# Designing an antibody Fv against a PilT domain protein

The target is a PilT protein domain protein from Bacillota: MTQGYFLDTSVLFKRYIIETGSEAVNRLFDSEKEPLLFISTVTLPEVISNLRRLVDVDEVLTEEEFMALKATFLGDIGDGLLELVELTPDILLHSLEILSRQYVTPLDAIQLASALSLPEKPVFVCADQKLSRLAGEYGLPVLEPAH

The starting Fv, numbered sequentially along each chain: VH: EVQLQESGPSLVKPSQTLSLTCSVTGDSVDKHSYSWIRKFPGNKLEYMGYISKSGKTYYHPSLKSRISITRDTSKNQHYLQLSSVTTEDTATYYCANLDNYYWGEGTLVTVSA VL: DIVLTQSPATLSVTPGDSVSLSCRASQSVGKIFHWYQQKSHESPRLLIKYAKERASGIPSRFSGSGSGTDFTLSINSVETEDFGMYFCQQFNVGLLTFGGGTKLEIK

Folding the sequences together gives this model.
């Protein structure tokens, strides 16, 4: 009955760093329908690393801003806005099968395998056309957050 | 105490290059990012760009072809150059350390024939 | 590009009044949203950071609220030193954007 969405890391990141596609992502968080929003547990270090890159490599964030964005992200988890999909041995094995059939990055394969592990098929929310097509081949409905 | 002071000509002719200096005391120009912001007549603020502590620069896309931000760590100064100015570039120019929210006093630059 | 629209453009009040200043974004903005005050012949001063956190030394009569597209700066019991310009500001990667400002003036 409640629609589930699995958010790829790059899509989730648009909630914390505003860019093209952020409106679509924020509509999911703000929806009165209160959809179930899923992320992998590996998404946690990915988001933190991407924020840290903006501080240390790109130098477009300050240390204070990094801490504020990190607190916002962890707060979204703590407030129950994001449901965590644990990285299980079954998900890892499925990701190996995906990686054996075609090249994708290890993290993308884990994201896809995590979405496929859910008892009811979620909408796979992804900004990368190649990963979106692959998710569709595995039977997931797909949403790309560009307008 | 950190203090930022803008200096440069108050009058620049159209088509010339506007050049401003920000002198910093109480901080080193390579320890924080430093920005330039301008306020137009009518009180509209525009972010122009910045120079990071490692010396990387970022410029607002609308100014990218005309703007240069540089620094001299030995003088503890950073600089704004804006080429090919028009009367629409008339504004009060501020340097700022937005990491710590320090702003200079601002300097009015008028572009007129 | 994100546009920040502040309303009203001018707000005329008597000292002691309580007021609210609005800033509306053309699309949702993230955590990095700030309010500045600029009095005549002064540089801008940070009032509220991250939409809701008073900056150091800012009196408790100032408060911020809102998220997403709608943000409010509230001043409870305006004092004579509060008259001036108020700006909202947001960040998206590589671009800071300011609102057009609200002038708070004596009635």
């Amino acid at each position: 009955m409640t629609q589930g969405y699995f958010l790829d890391t790059s899509v989730l990141f648009k909630r914390y760093i505003i860019e093209t596609g952020s409106e679509a992502v924020n509509r999911l968080f703000d929806s009165e329908k209160e959809p179930l929003l899923f992320i992998s547990t590996v998404t946690l270090p990915e988001v933190i690393s991407n924020l840290r890159r903006l501080v240390d490599v790109d130098e477009v964030l300050t240390e204070e801003e990094f801490m504020a964005l990190k607190a916002t992200f962890l707060g979204d988890i703590g407030d129950g806005l994001l449901e965590l999909v644990e990285l299980t041995p079954d998900i890892l094995l499925h990701s190996l099968e995906i990686l054996s059939r075609q090249y994708v990055t290890p993290l993308d394969a884990i994201q896809l395998a995590s979405a496929l592990s859910l008892p009811e098929k979620p909408v796979f929310v992804c900004a990368d056309q190649k990963l979106s097509r692959l998710a569709g081949e595995y039977g997931l409905p797909v949403l790309e957050p560009a307008h | 105490e950190v203090q930022l002071q803008e200096s440069g000509p108050s009058l620049v002719k159209p088509s010339q290059t506007l050049s401003l200096t920000c002198s910093v005391t109480g901080d080193s120009v390579d320890k924080h990012s430093y920005s330039w912001i301008r306020k137009f007549p009518g009180n509209k603020l525009e972010y122009m760009g910045y120079i990071s502590k490692s010396g990387k620069t970022y410029y607002h896309p609308s100014l990218k072809s005309r703007i240069s931000i540089t620094r001299d760590t030995s003088k503890n100064q950073h600089y704004l150059q804006l080429s090919s100015v028009t009367t629409e570039d008339t504004a009060t120019y501020y340097c700022a350390n937005l990491d710590n929210y320090y702003w200079g006093e601002g300097t009015l630059v008028t572009v007129s024939a | 590009d994100i546009v920040l629209t502040q309303s009203p453009a001018t707000l005329s009040v008597t000292p002691g009044d309580s007021v609210s200043l609005s800033c509306r974004a053309s699309q949702s903005v993230g955590k990095i949203f700030h309010w500045y005050q600029q009095k005549s012949h002064e540089s801008p001063r940070l009032l509220i950071k991250y939409a809701k956190e008073r900056a150091s030394g800012i009196p408790s009569r100032f408060s911020g609220s809102g998220s997403g597209t709608d943000f409010t700066l509230s001043i409870n019991s305006v004092e004579t030193e509060d008259f001036g310009m108020y700006f909202c500001q947001q960040f998206n990667v590589g671009l800071l954007t300011f609102g057009g400002g609200t002038k708070l003036e004596i009635k």

All structures and binding effects here are computed by a model rather than measured.

## Trial 1: heavy-chain Tyr50Val, light-chain Val29Glu

What's the binding verdict on these substitutions?

Result: Indifferent, with no real change predicted. Heavy-chain position 50, in CDR-H2, gives up its hydrogen bond to the backbone of target Glu59. In CDR-L1, Glu29 loses the valine's faint contact with target Ile18, and Lys31 leaves target Ala68 and Leu69. These contacts appear dispensable, and the starting design remains the baseline.

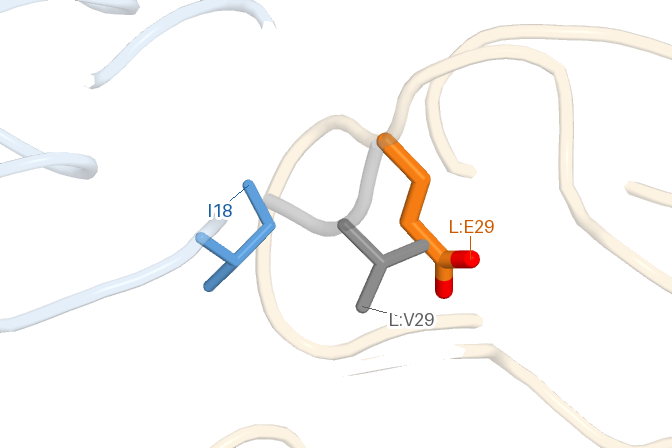
Light-chain Val29Glu near target Ile18, with the old side chain gray, the new one orange and target residues blue. Each close-up shows one of several predicted models, with close polar atoms joined by dashes; the text counts only contacts that most of the models share.

## Trial 2: heavy-chain Ser52Thr, light-chain Tyr50Ala

Any binding penalty from this pair?

Result: Yes, a large predicted penalty, and the complex cannot be modelled with confidence. In the baseline, Ser52 of CDR-H2 hydrogen-bonds to target Glu59. Light-chain Tyr50, in CDR-L2, hydrogen-bonds to target Glu64 and lies against Glu64, Glu65 and Ala68 on a helix. Threonine keeps a hydroxyl, while alanine loses both ring and hydroxyl, making it the likelier cause.

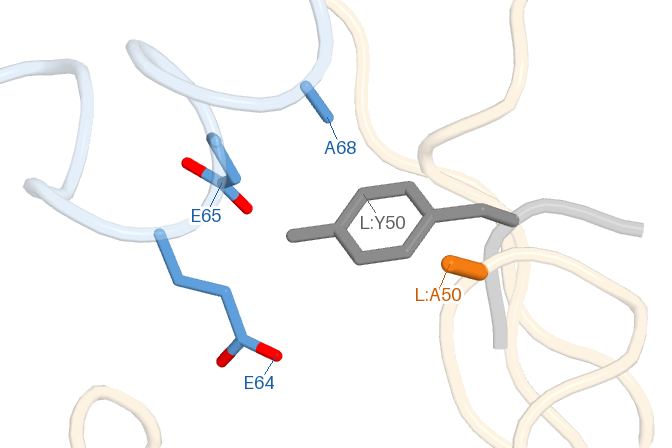
Light-chain Tyr50Ala with target Glu64, Glu65 and Ala68.

## Trial 3: heavy-chain Tyr50Gly and Ser54Thr

Hypothetically, would these CDR-H2 substitutions make binding worse or better?

Result: Neither, by prediction, so the baseline stays. Gly50 drops the bond to the backbone of target Glu59, again at no apparent cost. Thr54 preserves the serine's backbone and side-chain hydrogen bonds to Glu59 and adds some packing, as suits a residue that retains the hydroxyl.

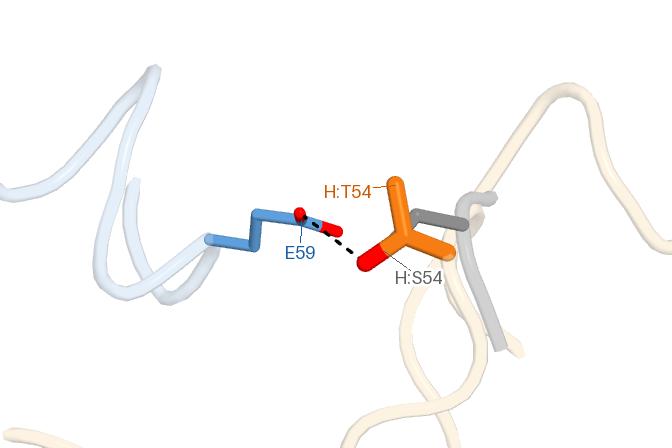
Heavy-chain Ser54Thr with target Glu59.

## Trial 4: light-chain Ser28Glu and Tyr50Gly

Would this pair make the binder better?

Result: Probably not; predicted binding is far worse, with no reliable placement on the target. Ser28, in CDR-L1, ordinarily rests against target Asn26, and a glutamate would bring negative charge toward an already acidic surface. Glycine at 50 also strips away the ring covering the Glu64 helix. Either could contribute.

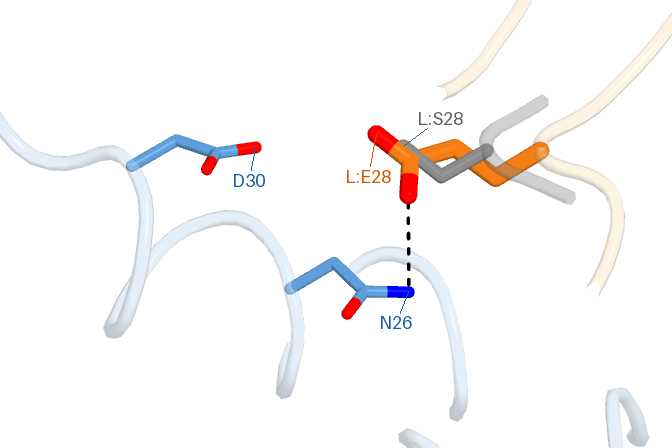
Light-chain Ser28Glu near target Asn26 and Asp30.

## Trial 5: light-chain Ile32Asn and Tyr50Gly

Would this variant hurt the binder's grip?

Result: Yes, it is expected to weaken binding greatly, and its position is uncertain. Baseline Ile32, in CDR-L1, sits against target Glu65 and Leu69. Polar asparagine is a poor partner for leucine, and with Tyr50 also gone, the binder plausibly loses much of its hold on that helix.

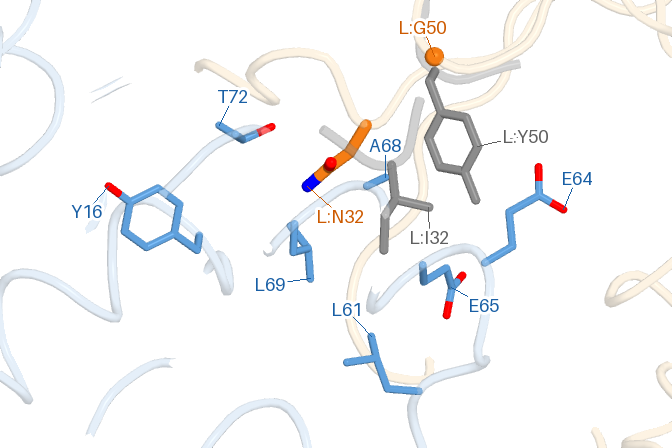
Light-chain Ile32Asn and Tyr50Gly near target Glu64, Glu65, Ala68 and Leu69.

## Trial 6: heavy-chain Ser52His, light-chain Val93Met

What's the verdict here?

Result: Unfavorable, with far weaker predicted binding and no dependable model of the complex. Histidine replaces the small hydroxyl that meets target Glu59. Methionine lengthens a CDR-L3 side chain that nestles against target Ile17 and Val60. Crowding at either site could be responsible.

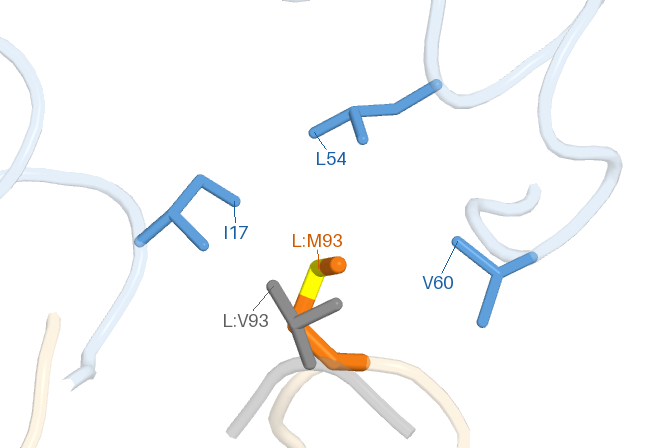
Light-chain Val93Met near target Ile17, Leu54 and Val60.

## Trial 7: light-chain Gln27Lys and Asn92Ile

Any penalty from these substitutions?

Result: None predicted, and no bonus either, so neither is kept. In CDR-L1, Lys27 loses the glutamine's contact with target Glu23 despite the complementary charge, and Ser28 leaves target Asn26. In CDR-L3, Ile92 makes hydrophobic contact with target Ile18, which asparagine only grazed. The gain and losses may cancel, or all may be minor.

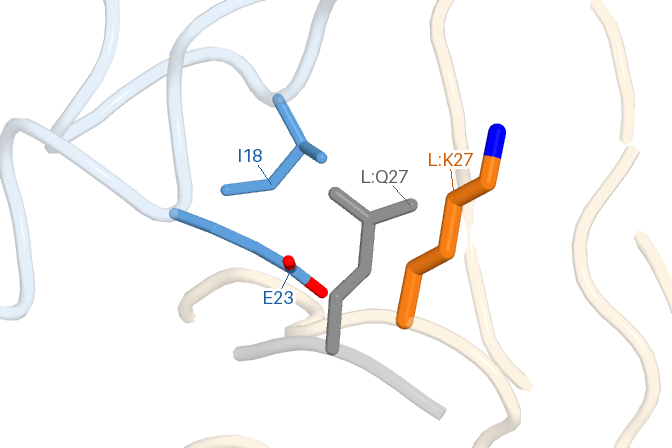
Light-chain Gln27Lys near target Ile18 and Glu23.

## Trial 8: light-chain Tyr50Ile and Phe91Leu

Would exchanging these aromatics make binding worse or better?

Result: Far worse by prediction, with the binding arrangement left in doubt. Isoleucine cannot supply Tyr50's hydrogen bond to target Glu64, and leucine reshapes the CDR-L3 side chain that contacts target Leu61. Keeping both positions hydrophobic is apparently not enough.

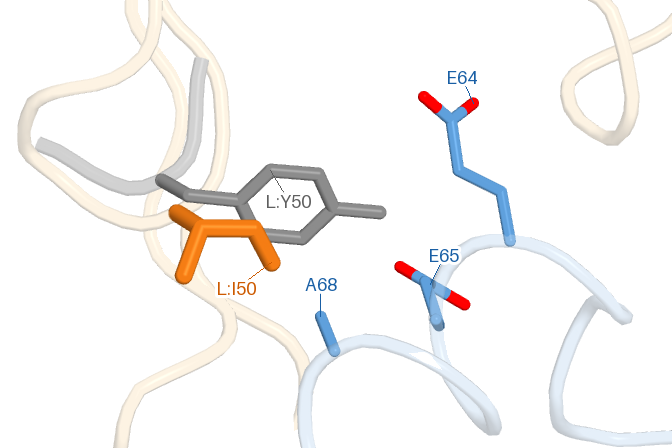
Light-chain Tyr50Ile with target Glu64, Glu65 and Ala68.

## Trial 9: light-chain Phe91Ile and Asn92Trp

Would these CDR-L3 substitutions improve the binder?

Result: Probably not; it looks far worse in the model, which cannot place it confidently. Isoleucine removes the ring that meets target Leu61, while tryptophan puts a large ring where asparagine just reaches target Ile18. That bulk may not fit, but the effects cannot be separated.

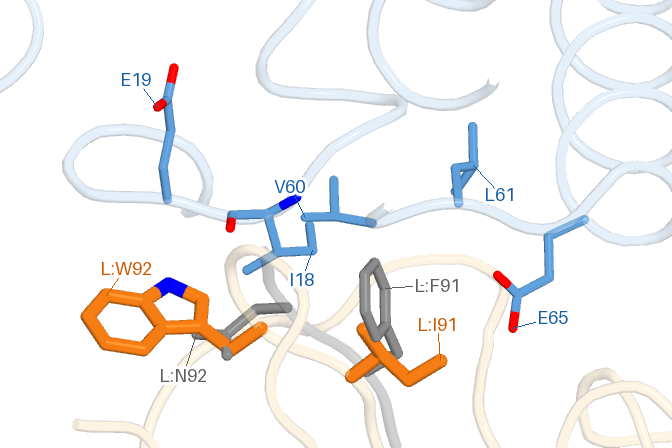
Light-chain Phe91Ile and Asn92Trp near target Ile18, Val60, Leu61 and Glu65.

## Trial 10: light-chain Val29Trp and Asn92Tyr

Would this variant loosen the binder's grip?

Result: Yes, predicted binding falls sharply, and no trustworthy complex emerges. Both original residues only brush target Ile18. Aromatic rings at both positions could overfill the space beside that loop, since a light contact need not mean spare room.

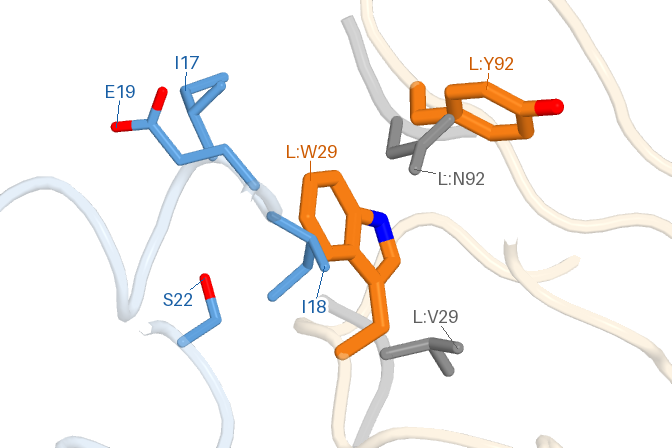
Light-chain Val29Trp and Asn92Tyr, laid onto the baseline's pose, near target Ile17, Ile18, Glu19 and Ser22.

## Trial 11: light-chain Lys31Leu and Tyr50Lys

What's the binding verdict on this pair?

Result: Unfavorable, with much weaker predicted binding and an unresolved placement. Lys31, in CDR-L1, lies against target Ala68 and Leu69, which might suit leucine. Lysine at 50 might pair with target Glu64 or Glu65. Yet trial 1 shed the Lys31 contacts harmlessly, so the likelier reading is that charge cannot replace the tyrosine's flat ring.

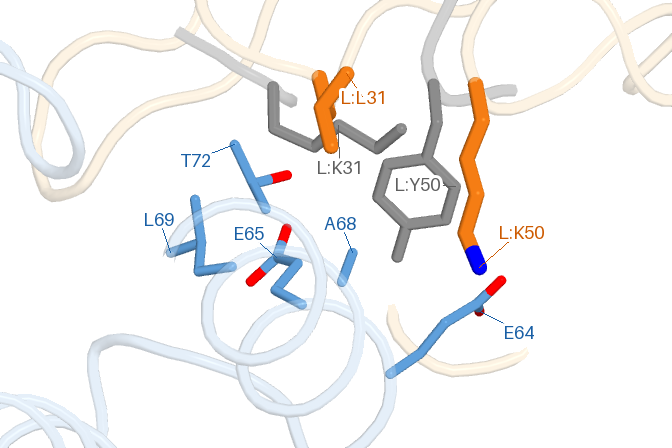
Light-chain Lys31Leu and Tyr50Lys near target Glu64, Glu65, Ala68 and Leu69.

## Trial 12: light-chain Ile32Phe and Tyr50Met

Any binding penalty here?

Result: Yes, a heavy one is predicted, and the modelled complex is unreliable. Phenylalanine adds rigid bulk against target Glu65 and Leu69, while methionine lacks the hydroxyl that binds target Glu64. The missing tyrosine could suffice to explain this, leaving Phe32 hard to judge.

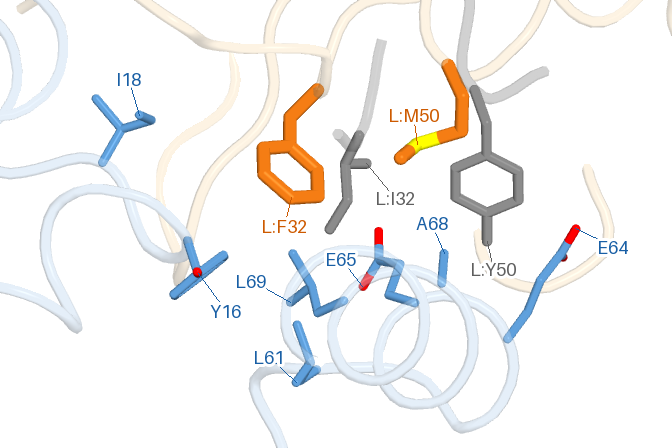
Light-chain Ile32Phe and Tyr50Met near target Glu64, Glu65, Ala68 and Leu69.

## Trial 13: light-chain Ile32Asn and Asn92Leu

Hypothetically, would this pair make binding worse or better?

Result: Far worse in prediction, without a convincing bound arrangement. Leu92 resembles the isoleucine tolerated beside target Ile18 in trial 7. Suspicion therefore leans toward Asn32, which replaces a hydrophobic contact with target Leu69 with a polar amide.

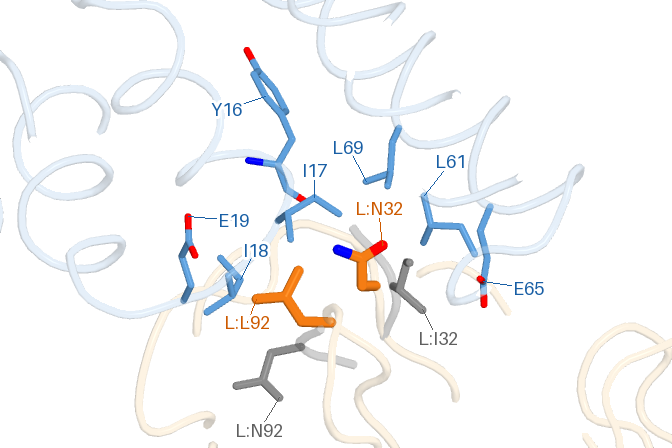
Light-chain Ile32Asn and Asn92Leu, laid onto the baseline's pose, near target Ile18, Leu61, Glu65 and Leu69.

## Trial 14: heavy-chain Leu98Arg, light-chain Ile32Met

Would these substitutions make the binder better?

Result: Probably, yes; predicted binding is far stronger, and this becomes the baseline. Leu98, in CDR-H3, has no consistent target contact, but arginine forms a salt bridge with target Glu65, hydrogen-bonds to the Val60 backbone and rests against Thr62. Met32 keeps the hydrophobic contact with target Glu65 and Leu69.

Elsewhere, heavy-chain Tyr101 settles against target Glu64 and light-chain Phe91 against Glu65. Light-chain Asn92 bonds to the target Ile18 backbone, while Lys31 leaves Ala68 and Leu69. A long, positive side chain suits this acidic patch, though neither substitution is tested alone.

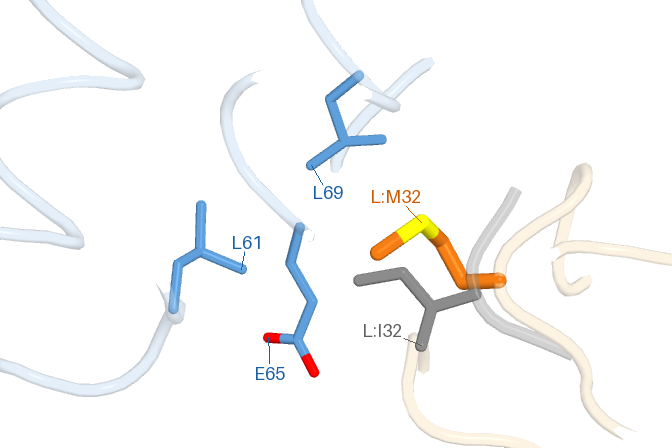
Light-chain Ile32Met with target Leu61, Glu65 and Leu69.

## Trial 15: heavy-chain Tyr101Asn, light-chain Tyr50Met

Would this variant hurt the binder's grip?

Result: Yes, predicted binding weakens greatly. In the baseline, both tyrosines hydrogen-bond to target Glu64 and lie against it. Asn101, in CDR-H3, makes no lasting contact, and Met50 retains only target Ala68, losing Glu65 as well. Heavy-chain Asp99 also leaves target Thr62. The tyrosines' hold on Glu64 appears central.

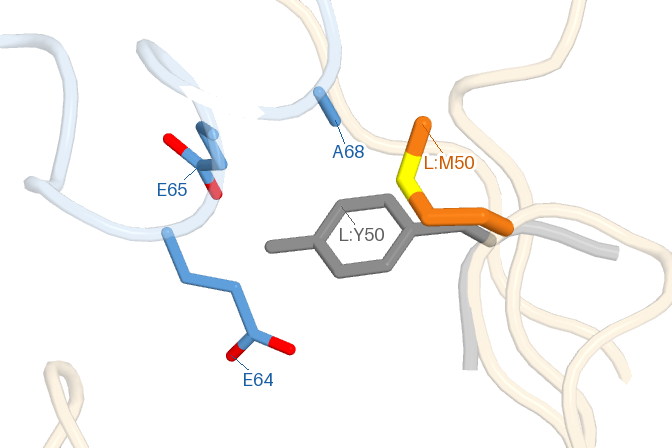
Light-chain Tyr50Met with target Glu64, Glu65 and Ala68.

## Trial 16: light-chain Lys31Thr and Phe91Val

What's the verdict on these substitutions?

Result: Favorable, with stronger predicted binding, and both join the baseline. Thr31 only skims target Thr72, as the lysine did, and Val91 retains little of the ring's contact with target Glu65. Light-chain framework Lys49 gains packing against its salt-bridge partner, target Glu64. These contacts do not clearly explain the gain, but Phe91 is evidently replaceable in this background.

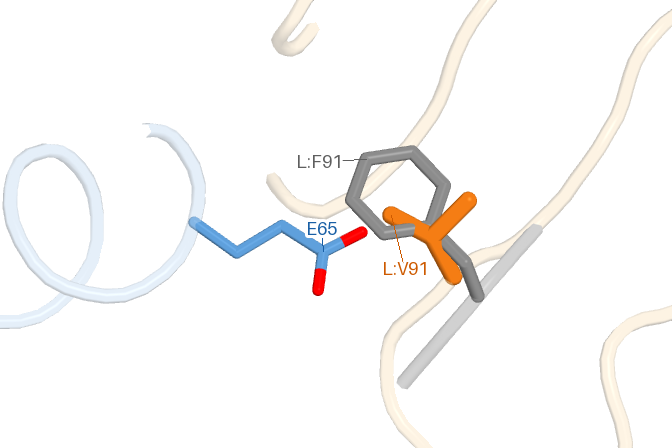
Light-chain Phe91Val with target Glu65.

## Trial 17: light-chain Gly30Leu and Leu96His

Any binding penalty from this pair?

Result: None; a bonus is predicted, and both are kept. Neither original residue steadily touches the target. Leu30, in CDR-L1, now supplies hydrophobic surface against target Arg15 and Tyr16, while His96, in CDR-L3, gives target Glu65 a hydrogen-bond partner. Light-chain Met32 reaches target Ala68, and light-chain Gly94 bonds backbone to backbone with target Val60. Heavy-chain Arg98 loses its Glu65 salt bridge and Thr62 contact, but the additions seem to outweigh that.

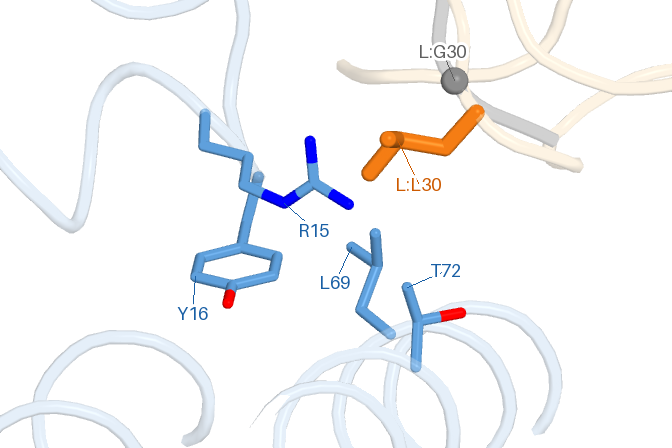
Light-chain Gly30Leu near target Arg15, Tyr16, Leu69 and Thr72.

## The final design

The best design comes from trial 17, with a confidently modelled interface and far stronger predicted binding than the start. It carries heavy-chain Leu98Arg and light-chain Gly30Leu, Lys31Thr, Ile32Met, Phe91Val and Leu96His.

Its sequence: VH: EVQLQESGPSLVKPSQTLSLTCSVTGDSVDKHSYSWIRKFPGNKLEYMGYISKSGKTYYHPSLKSRISITRDTSKNQHYLQLSSVTTEDTATYYCANRDNYYWGEGTLVTVSA VL: DIVLTQSPATLSVTPGDSVSLSCRASQSVLTMFHWYQQKSHESPRLLIKYAKERASGIPSRFSGSGSGTDFTLSINSVETEDFGMYFCQQVNVGLHTFGGGTKLEIK

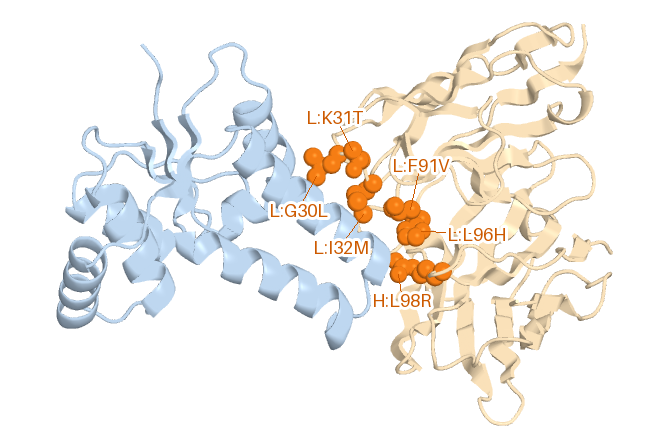
The final complex, with the target pale blue, the binder pale orange and side chains that differ from the start as orange spheres.

## What this target wants

The predictions favor tyrosines at light-chain 50 and heavy-chain 101 holding target Glu64, supported by light-chain Lys49. Every variant lacking light-chain Tyr50 fares far worse, although each carries another substitution too. Hydrogen-bond donors suit target Glu65 and the Val60 backbone, as light-chain His96 and heavy-chain Arg98 illustrate, and small hydroxyl residues at heavy-chain 52 and 54 suit target Glu59.

Nonpolar contacts complete the favored interface: light-chain Leu30 against target Arg15 and Tyr16, Met32 against Ala68 and Leu69, and Val93 against Ile17, Val60 and Leu61. Heavy-chain 50 tolerates smaller residues, and light-chain 31 and 91 accept threonine and valine together.

The predictions argue against replacing light-chain Tyr50 and, more tentatively, against asparagine at light-chain 32, enlarging heavy-chain 52 or light-chain 93, and placing large aromatics at light-chain 29 and 92 beside target Ile18.